# A nanobody against an ABM domain-containing protein from Listeriaceae

The surface covered by the nanobody on this ABM domain-containing protein spanned helices, strands and adjoining loops, mixing hydrophobic side chains with charged and polar ones. All structures and binding effects described here were computed, and none was measured.

Target sequence: MKIAFGLITKFKAHPGNRKALVNILLEAATGLDKYNACIQYVVSVNEDDPDTVIVTEVWTDSGHHKASLDNEEVKAVIERAKPLIASIEKSVSMDVVGGKGL

Starting nanobody: QVQLQESGGGLVQAGGSLRLSCAASGRITSSISIGWFRKAPGKEREFVAAIGLSSGNTYYADSVKGRFAFSRDNAKNTVYLQMNSLKPEDTAVYYCVAIDFWFDDDGHLQLDLYWGQGTQVTVSS

Structure prediction before any mutation:
């Protein structure tokens, strides 16, 4: 039983650029405060994997996530992040079935 | 699917200027940004600058802000990097890169990087 749409994206930053990428993604998270359809946007790192940044997102539905990509502020943040990303190591969409904080 | 040709490298005295160009051909989409990276001996390749081809927005590493500036010829899919007030530490092979970063129909992120062959910039003291 699906109640929301989830995404996990695992980025590998170019060496030395992880901190800058994290800061840009956190700026994106702040900009998403105005989107009621964005339930969660969490940026995580792991010290044992020094170039990796993981973003976990929960949205009411995939349509609102897709629509947000047309927003000019969202596009600008994505554009600023692009040169810092060396690869996308994982990109998974998920059916959210529940959980604390939802 | 994107080919890049860099030019404009060379030897210059400290304090001098060079103008790099990056001509893109092939499948050019609105999602593409053009970036510059540089590789000096004994150092990791580092980000220098990027421009969104559709937006015209520019982004610079802190080490080059105020000294390097983009311009472009929209009709030719060519971007130029004006490098002023050059320092010996700017010496490197400069690589143009096309960055194709887009969401597919399933909402998954896709990233393709297309690297040029590089152009040498040497700044003598």
């Amino acid at each position: 039983m699906k109640i929301a749409f989830g995404l996990i994206t695992k980025f590998k930053a170019h060496p030395g650029n992880r901190k800058a990428l994290v800061n840009i993604l956190l700026e994106a998270a702040t900009g998403l405060d105005k989107y009621n359809a964005c339930i969660q946007y969490v940026v995580s790192v792991n010290e044992d994997d020094p170039d990796t940044v993981i973003v976990t997102e929960v949205w009411t539905d995939s349509g609102h996530h897709k629509a947000s990509l047309d927003n000019e502020e969202v596009k600008a943040v994505i554009e600023r992040a692009k040169p810092l990303i060396a690869s996308i190591e994982k990109s998974v969409s998920m059916d959210v079935v529940g959980g604390k904080g939802l | 699917q994107v080919q890049l040709q860099e030019s404009g490298g060379g030897l210059v005295q400290a304090g001098g200027s060079l103008r790099l160009s990056c001509a893109a051909s092939g499948r050019i989409t609105s999602s593409i940004s053009i970036g510059w990276f540089r590789k000096a001996p004994g150092k990791e390749r580092e980000f220098v600058a990027a421009i969104g081809l559709s937006s015209g927005n520019t982004y610079y590493a802190d080490s080059v802000k105020g000294r390097f500036a983009f311009s472009r010829d929209n009709a030719k899919n060519t971007v130029y990097l004006q490098m002023n007030s050059l320092k010996p530490e700017d010496t490197a092979v400069y690589y143009c890169v096309a960055i194709d970063f887009w969401f597919d129909d399933d909402g998954h992120l896709q990233l393709d990087l297309y690297w040029g062959q590089g152009t040498q910039v040497t700044v003598s003291s």

Residues are numbered sequentially along each chain, not by an antibody scheme. Every substitution was in the binder, and each mutant was compared with the reference, the best design up to that point.

## The helices around target His65 and Lys82

Ser31Glu in CDR1 was paired with Gly107Glu in CDR3. The backbone of Ser31 had hydrogen-bonded to target Lys82, while Gly107 had only grazed target Leu7 and His65. The pair was predicted to improve binding and became the reference. Glu31 kept the backbone bond, and Glu107 lay against target Phe5 and Lys66 and hydrogen-bonded to His65. These added contacts offered a plausible explanation, though neither substitution was tested alone.

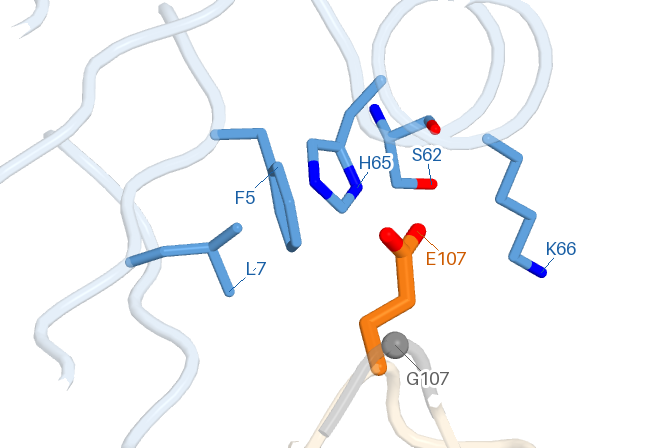
Gly107Glu near target Phe5, His65 and Lys66, with the old residue in gray, the new one in orange and target residues in blue. Dashes in these pictures mark polar contacts in a single prediction; a bond that most other predictions lack is treated as absent in the text.

Phe101Ser removed a CDR3 ring that had rested on target Ile78, Lys82 and Ile85. The mutant was expected to be a stronger binder and was carried forward. Ser101 hydrogen-bonded to target Lys82, and binder Phe103 traded contact with target His65 for Ile78. A small polar residue may have suited the lysine while letting a neighboring ring cover the hydrophobic surface.

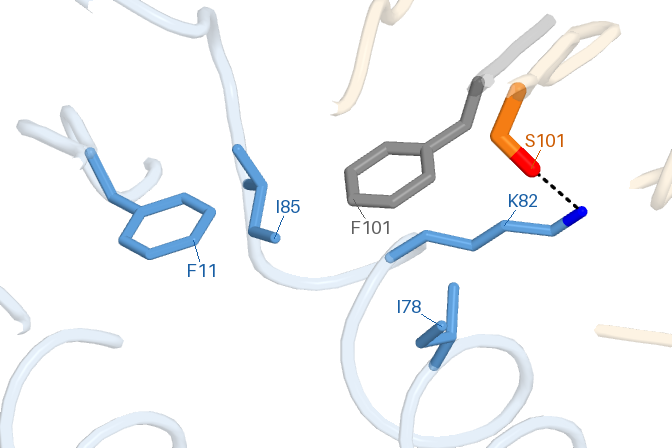
Phe101Ser beside target Ile78, Lys82 and Ile85.

## The stretch from target Glu79 to Ala86

Ser33Asp and Leu113Gln changed two residues with only faint contacts, the former with target Glu79 and Lys82, the latter with target His14, Ile85 and Ala86. Together they were predicted to impair binding and were dropped. Asp33 formed a salt bridge with target Lys82 but also sat near Glu79, while Gln113 hydrogen-bonded to the target backbone at Ile85 and Ala86. Repulsion between the two acids may have outweighed the new bonds.

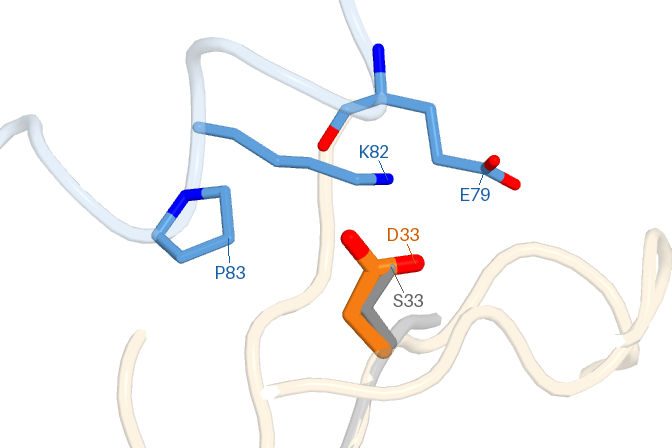
Ser33Asp near target Glu79 and Lys82.

Leu113Lys replaced the same loosely engaged leucine on its own. It was predicted to be harmless but no help, so the reference stayed. Lys113 hydrogen-bonded to target His14 and the backbone of Pro83 and Ile85, perhaps gaining no more than it lost by shedding water.

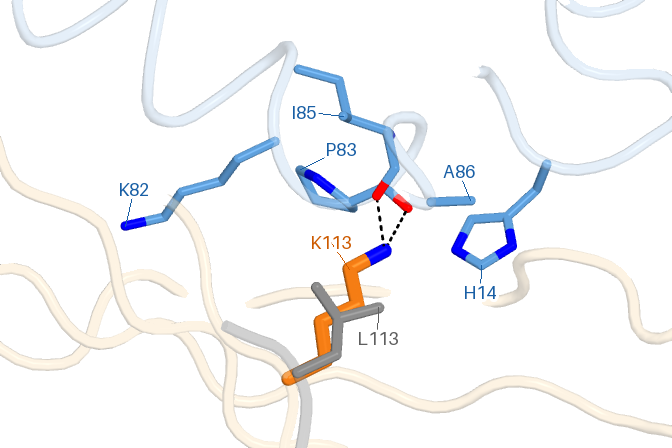
Leu113Lys with target His14, Pro83 and Ile85.

## The helical face and neighboring strands

Tyr59Asp in CDR2 came with His108Gln in CDR3. Tyr59 had hydrogen-bonded to target Glu79 and packed against Glu79 and Arg80; His108 had touched target Ser91 and hydrogen-bonded to Ser93. By the model, this mutant was less likely to bind, and it was set aside. Gln108 preserved those contacts and added target Val92, but Asp59 scarcely reached target Arg80. Losing the tyrosine's interactions seemed the likelier cause.

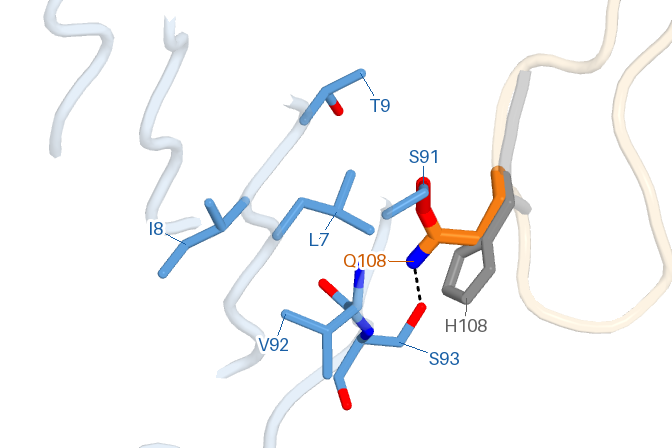
His108Gln alongside target Ser91, Val92 and Ser93.

Tyr59His and Phe103Leu replaced that same tyrosine and the ring lying on target Leu69 and Ile78. The combination was predicted to be harmful and was not kept. His59 retained only target Arg80, and Leu103 only target Leu69. Binder Glu107 also lost its hold on target Ser62 and His65. Both smaller side chains may have lacked the necessary reach.

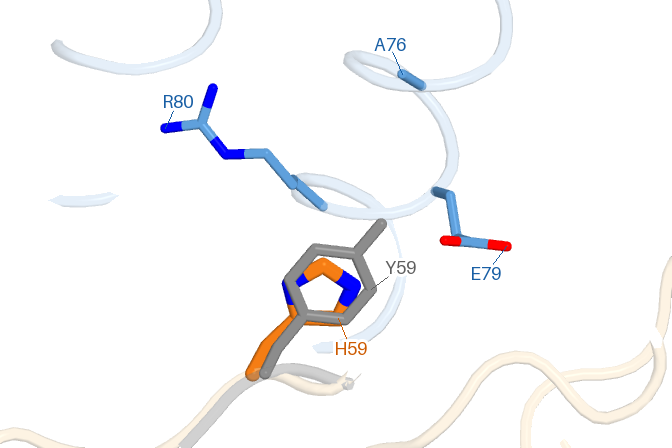
Tyr59His near target Glu79 and Arg80.

Glu31Ser, Glu107Asn, Leu111Ile and Leu113Ile were made together. Glu31 had bonded through its backbone to target Lys82, and Glu107 had packed against target Ser62, His65 and Lys66, hydrogen-bonding to His65 and the Lys66 backbone. Leu111 had contacted target Ile85 and Ile88, while Leu113 had only skimmed the surface. This mutant was expected to bind more strongly and became the reference.

Ser31 kept the backbone bond, Asn107 rested on target Lys66 and Leu69, Ile111 on target Ile88, and Ile113 on target Ala86. Closer nonpolar packing at binder position 113 may have helped, but the four effects could not be separated.

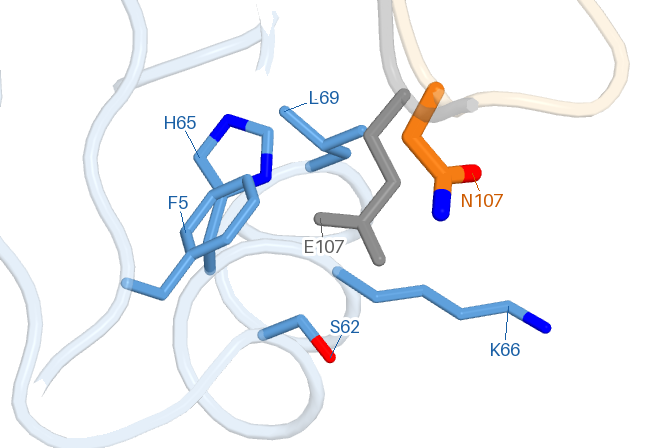
Glu107Asn near target His65, Lys66 and Leu69.

## The hydrophobic patch around target Ile78 and Ile88

Phe103Ser removed the ring covering target Leu69 and Ile78, and the accompanying Ile111Leu reverted the residue touching target Ile88. The result was expected to be a weaker binder and was discarded. Leu111 regained target Ile85, and backbone hydrogen bonds appeared elsewhere, but Ser103 hardly met target Leu69. Those gains probably failed to replace the ring's hydrophobic contact.

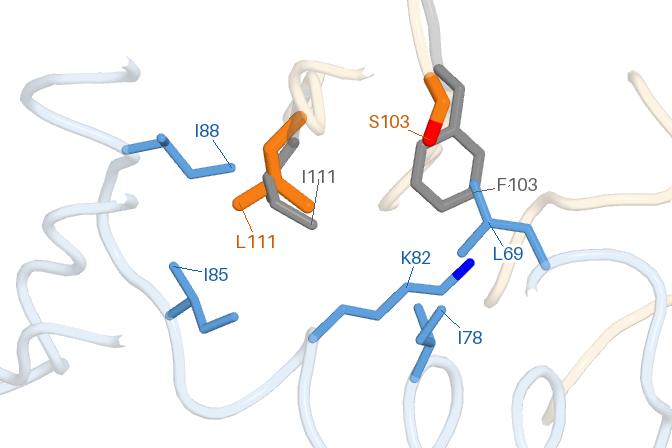
Phe103Ser and Ile111Leu with target Leu69, Ile78, Ile85 and Ile88.

Leu109Arg altered a CDR3 leucine nestled among target Phe11, Ile78 and Ile88. It was predicted to impair binding, and leucine stayed. Arg109 still touched target Phe11 and Ile88 and made a backbone hydrogen bond to Ser91, but both it and binder Phe103 lost target Ile78. A charged group was probably costly in such nonpolar surroundings.

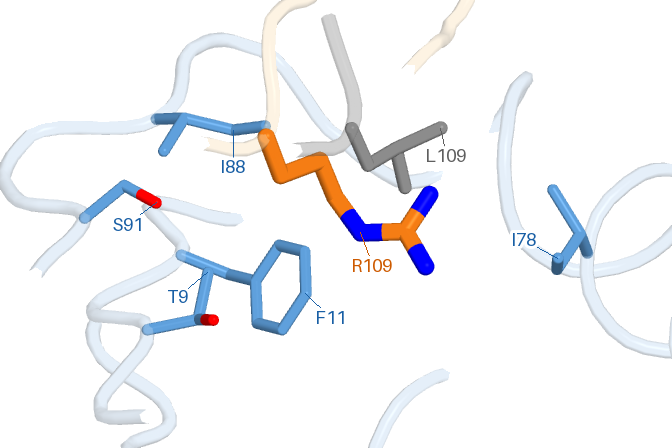
Leu109Arg among target Phe11, Ile78 and Ile88.

## The CDR2 and CDR3 contact surfaces

Gly52Ser, Tyr59Leu, Ile99Val and His108Lys formed one mutant. Gly52 had brushed target Glu79, Tyr59 had engaged target Glu79 and Arg80, Ile99 had covered target Lys82 and Pro83, and His108 had met target Ser91 and Ser93. The model made this design far less likely to bind, and it was dropped.

Ser52 hydrogen-bonded to target Glu79, but the bonds from binder positions 57 and 59 disappeared. Leu59 touched target Leu84 instead, Val99 lost target Pro83, and Lys108 lay along target Ser91 to Ser93 without a hydrogen bond. Several losses probably added up.

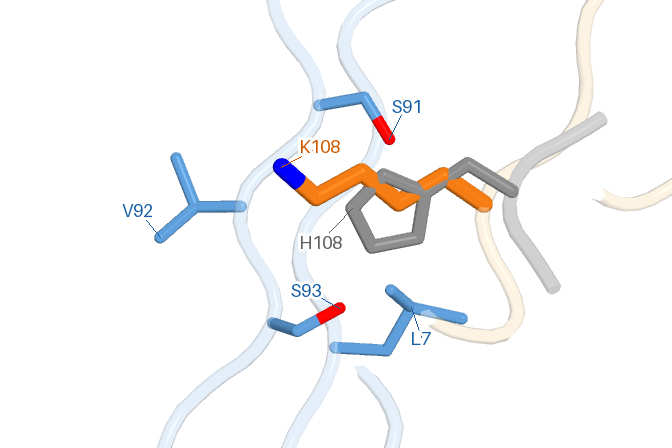
His108Lys beside target Ser91, Val92 and Ser93.

Asn107Gln changed the residue on target Lys66 and Leu69, together with Leu109Tyr at the site on target Phe11, Ile78 and Ile88. Predicted binding was about the same, and the reference stood. Gln107 hydrogen-bonded to target His65 and the Ser62 backbone, and Tyr109 kept the leucine's partners while adding target Ile85. Losses elsewhere, including the bond from binder Ser101 to target Lys82, may have offset these gains.

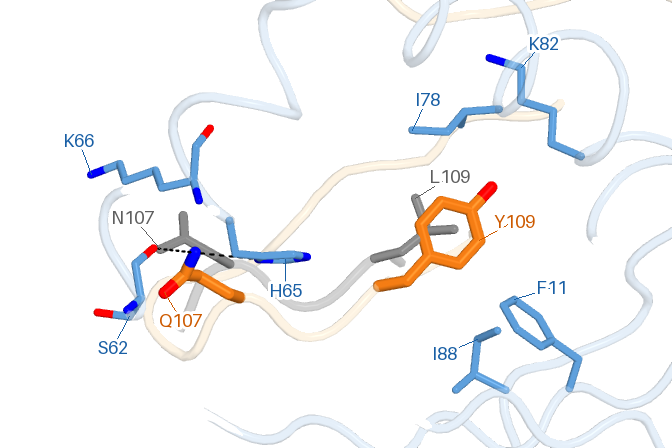
Asn107Gln and Leu109Tyr with target Phe11, Ser62, His65, Ile78 and Ile88.

Asp106Leu replaced a CDR3 acid in marginal contact with target Ser93. It was predicted to be harmless, without benefit, and was not adopted. Leu106 was just as peripheral, which probably explained why the change in chemistry mattered little.

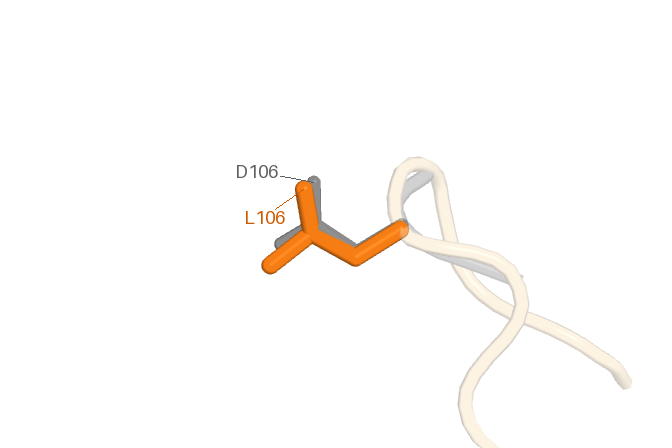
Asp106Leu, with no target residue close enough to be drawn.

Asn57Ile removed a CDR2 amide that had hydrogen-bonded to target Glu79. A weaker binder was expected, so asparagine was retained. Ile57 packed against target Ala76 and Glu79, and binder Tyr59 lost its contacts with that glutamate, although binder Ser33 gained a bond to it. A nonpolar side chain apparently disturbed the polar network around the acid.

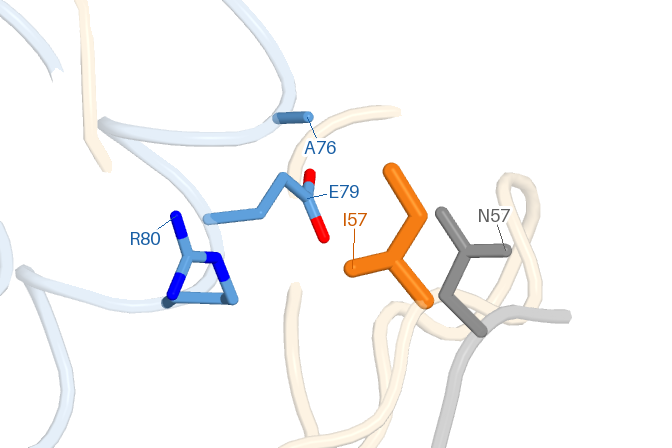
Asn57Ile near target Ala76, Glu79 and Arg80.

## The interface rim and center

Ser31Arg changed the CDR1 residue whose backbone had bonded to target Lys82. Binding was predicted to be essentially unchanged, and serine stayed. Arg31 made the same bond, as serine and glutamate had, suggesting that the side chain contributed little.

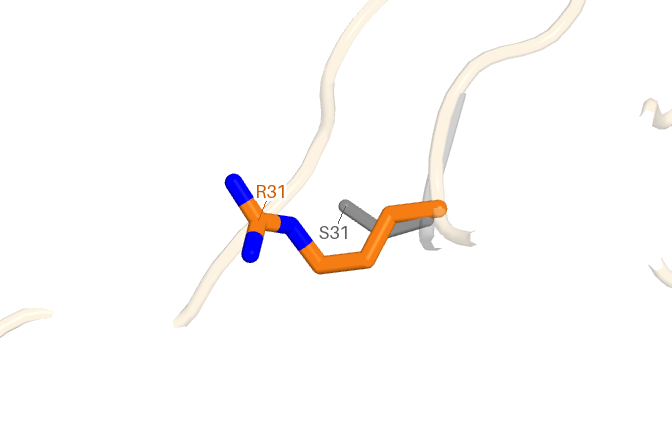
Ser31Arg, with no target residue near enough to be shown.

Gly52Ala, Tyr59Gly, His108Ser and Leu109Phe were combined. Gly52 had lain lightly against target Glu79, Tyr59 had held target Glu79 and Arg80, His108 had contacted target Ser91 and Ser93, and Leu109 had sat on target Phe11, Ile78 and Ile88. The set was predicted to be harmful and was not carried forward.

Ala52 touched target Glu79, Gly59 made no lasting contact, Ser108 hydrogen-bonded to target Ser91, and Phe109 exchanged target Ile78 for Ile85. Removal of the tyrosine was again a plausible cause, though not an isolated one.

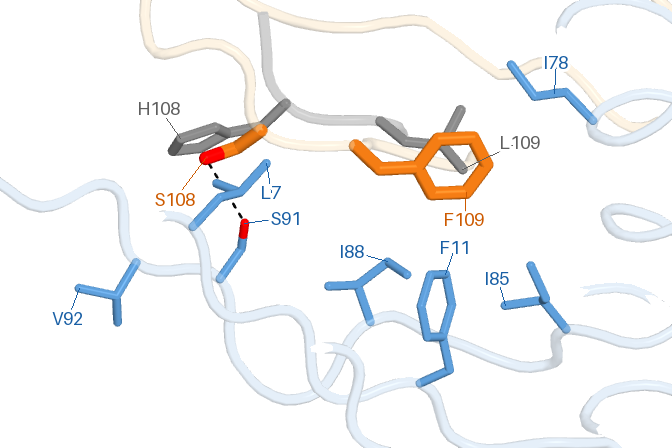
His108Ser and Leu109Phe with target Phe11, Ile78, Ile85, Ile88 and Ser91.

Phe103Met and Ile113Met replaced the ring on target Leu69 and Ile78 and the branched side chain on target Ala86. By the model, the mutant was less likely to bind, leaving the reference in place. Met103 kept only target Leu69, Met113 shifted to target His14, and binder Asn107 lost its packing. The flexible methionines may have fitted these surfaces less snugly.

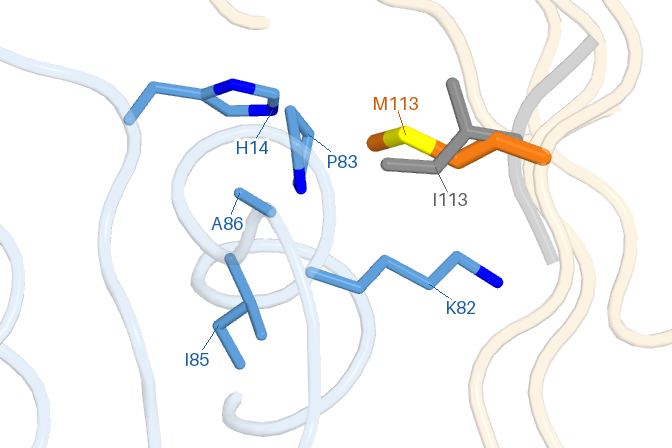
Ile113Met near target His14, Ile85 and Ala86.

## The whole interface

The best design carried Phe101Ser, Gly107Asn, Leu111Ile and Leu113Ile. It was expected to be a far stronger binder than the starting nanobody, and its interface was modelled with confidence.

Final nanobody: QVQLQESGGGLVQAGGSLRLSCAASGRITSSISIGWFRKAPGKEREFVAAIGLSSGNTYYADSVKGRFAFSRDNAKNTVYLQMNSLKPEDTAVYYCVAIDSWFDDDNHLQIDIYWGQGTQVTVSS

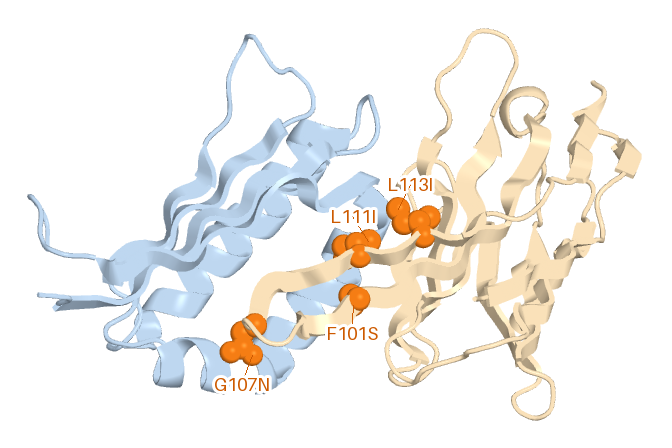
The final complex, with the target in pale blue, the binder in pale orange and side chains that differ from the start as orange spheres.

The predictions favored hydrophobic CDR3 side chains: Phe103 on target Leu69 and Ile78, Leu109 on target Phe11, Ile78 and Ile88, and isoleucines at 111 and 113 on target Ile88 and Ala86. Tyrosine was tolerated at binder position 109 in one pairing. The target's charged residues favored neutral polar partners, with binder Ser55, Asn57 and Tyr59 around target Glu79, and binder Ser101 at target Lys82. Binder Asn107 and His108 extended the contact to target Lys66 and Ser93, while binder positions 31 and 106 accepted very different side chains.

The predictions disfavored arginine at binder position 109 and isoleucine at 57. Every mutant that replaced binder Tyr59 or Phe103 also fared worse, as did the one with an acid at binder position 33 beside target Glu79, although those warnings rested on combined substitutions.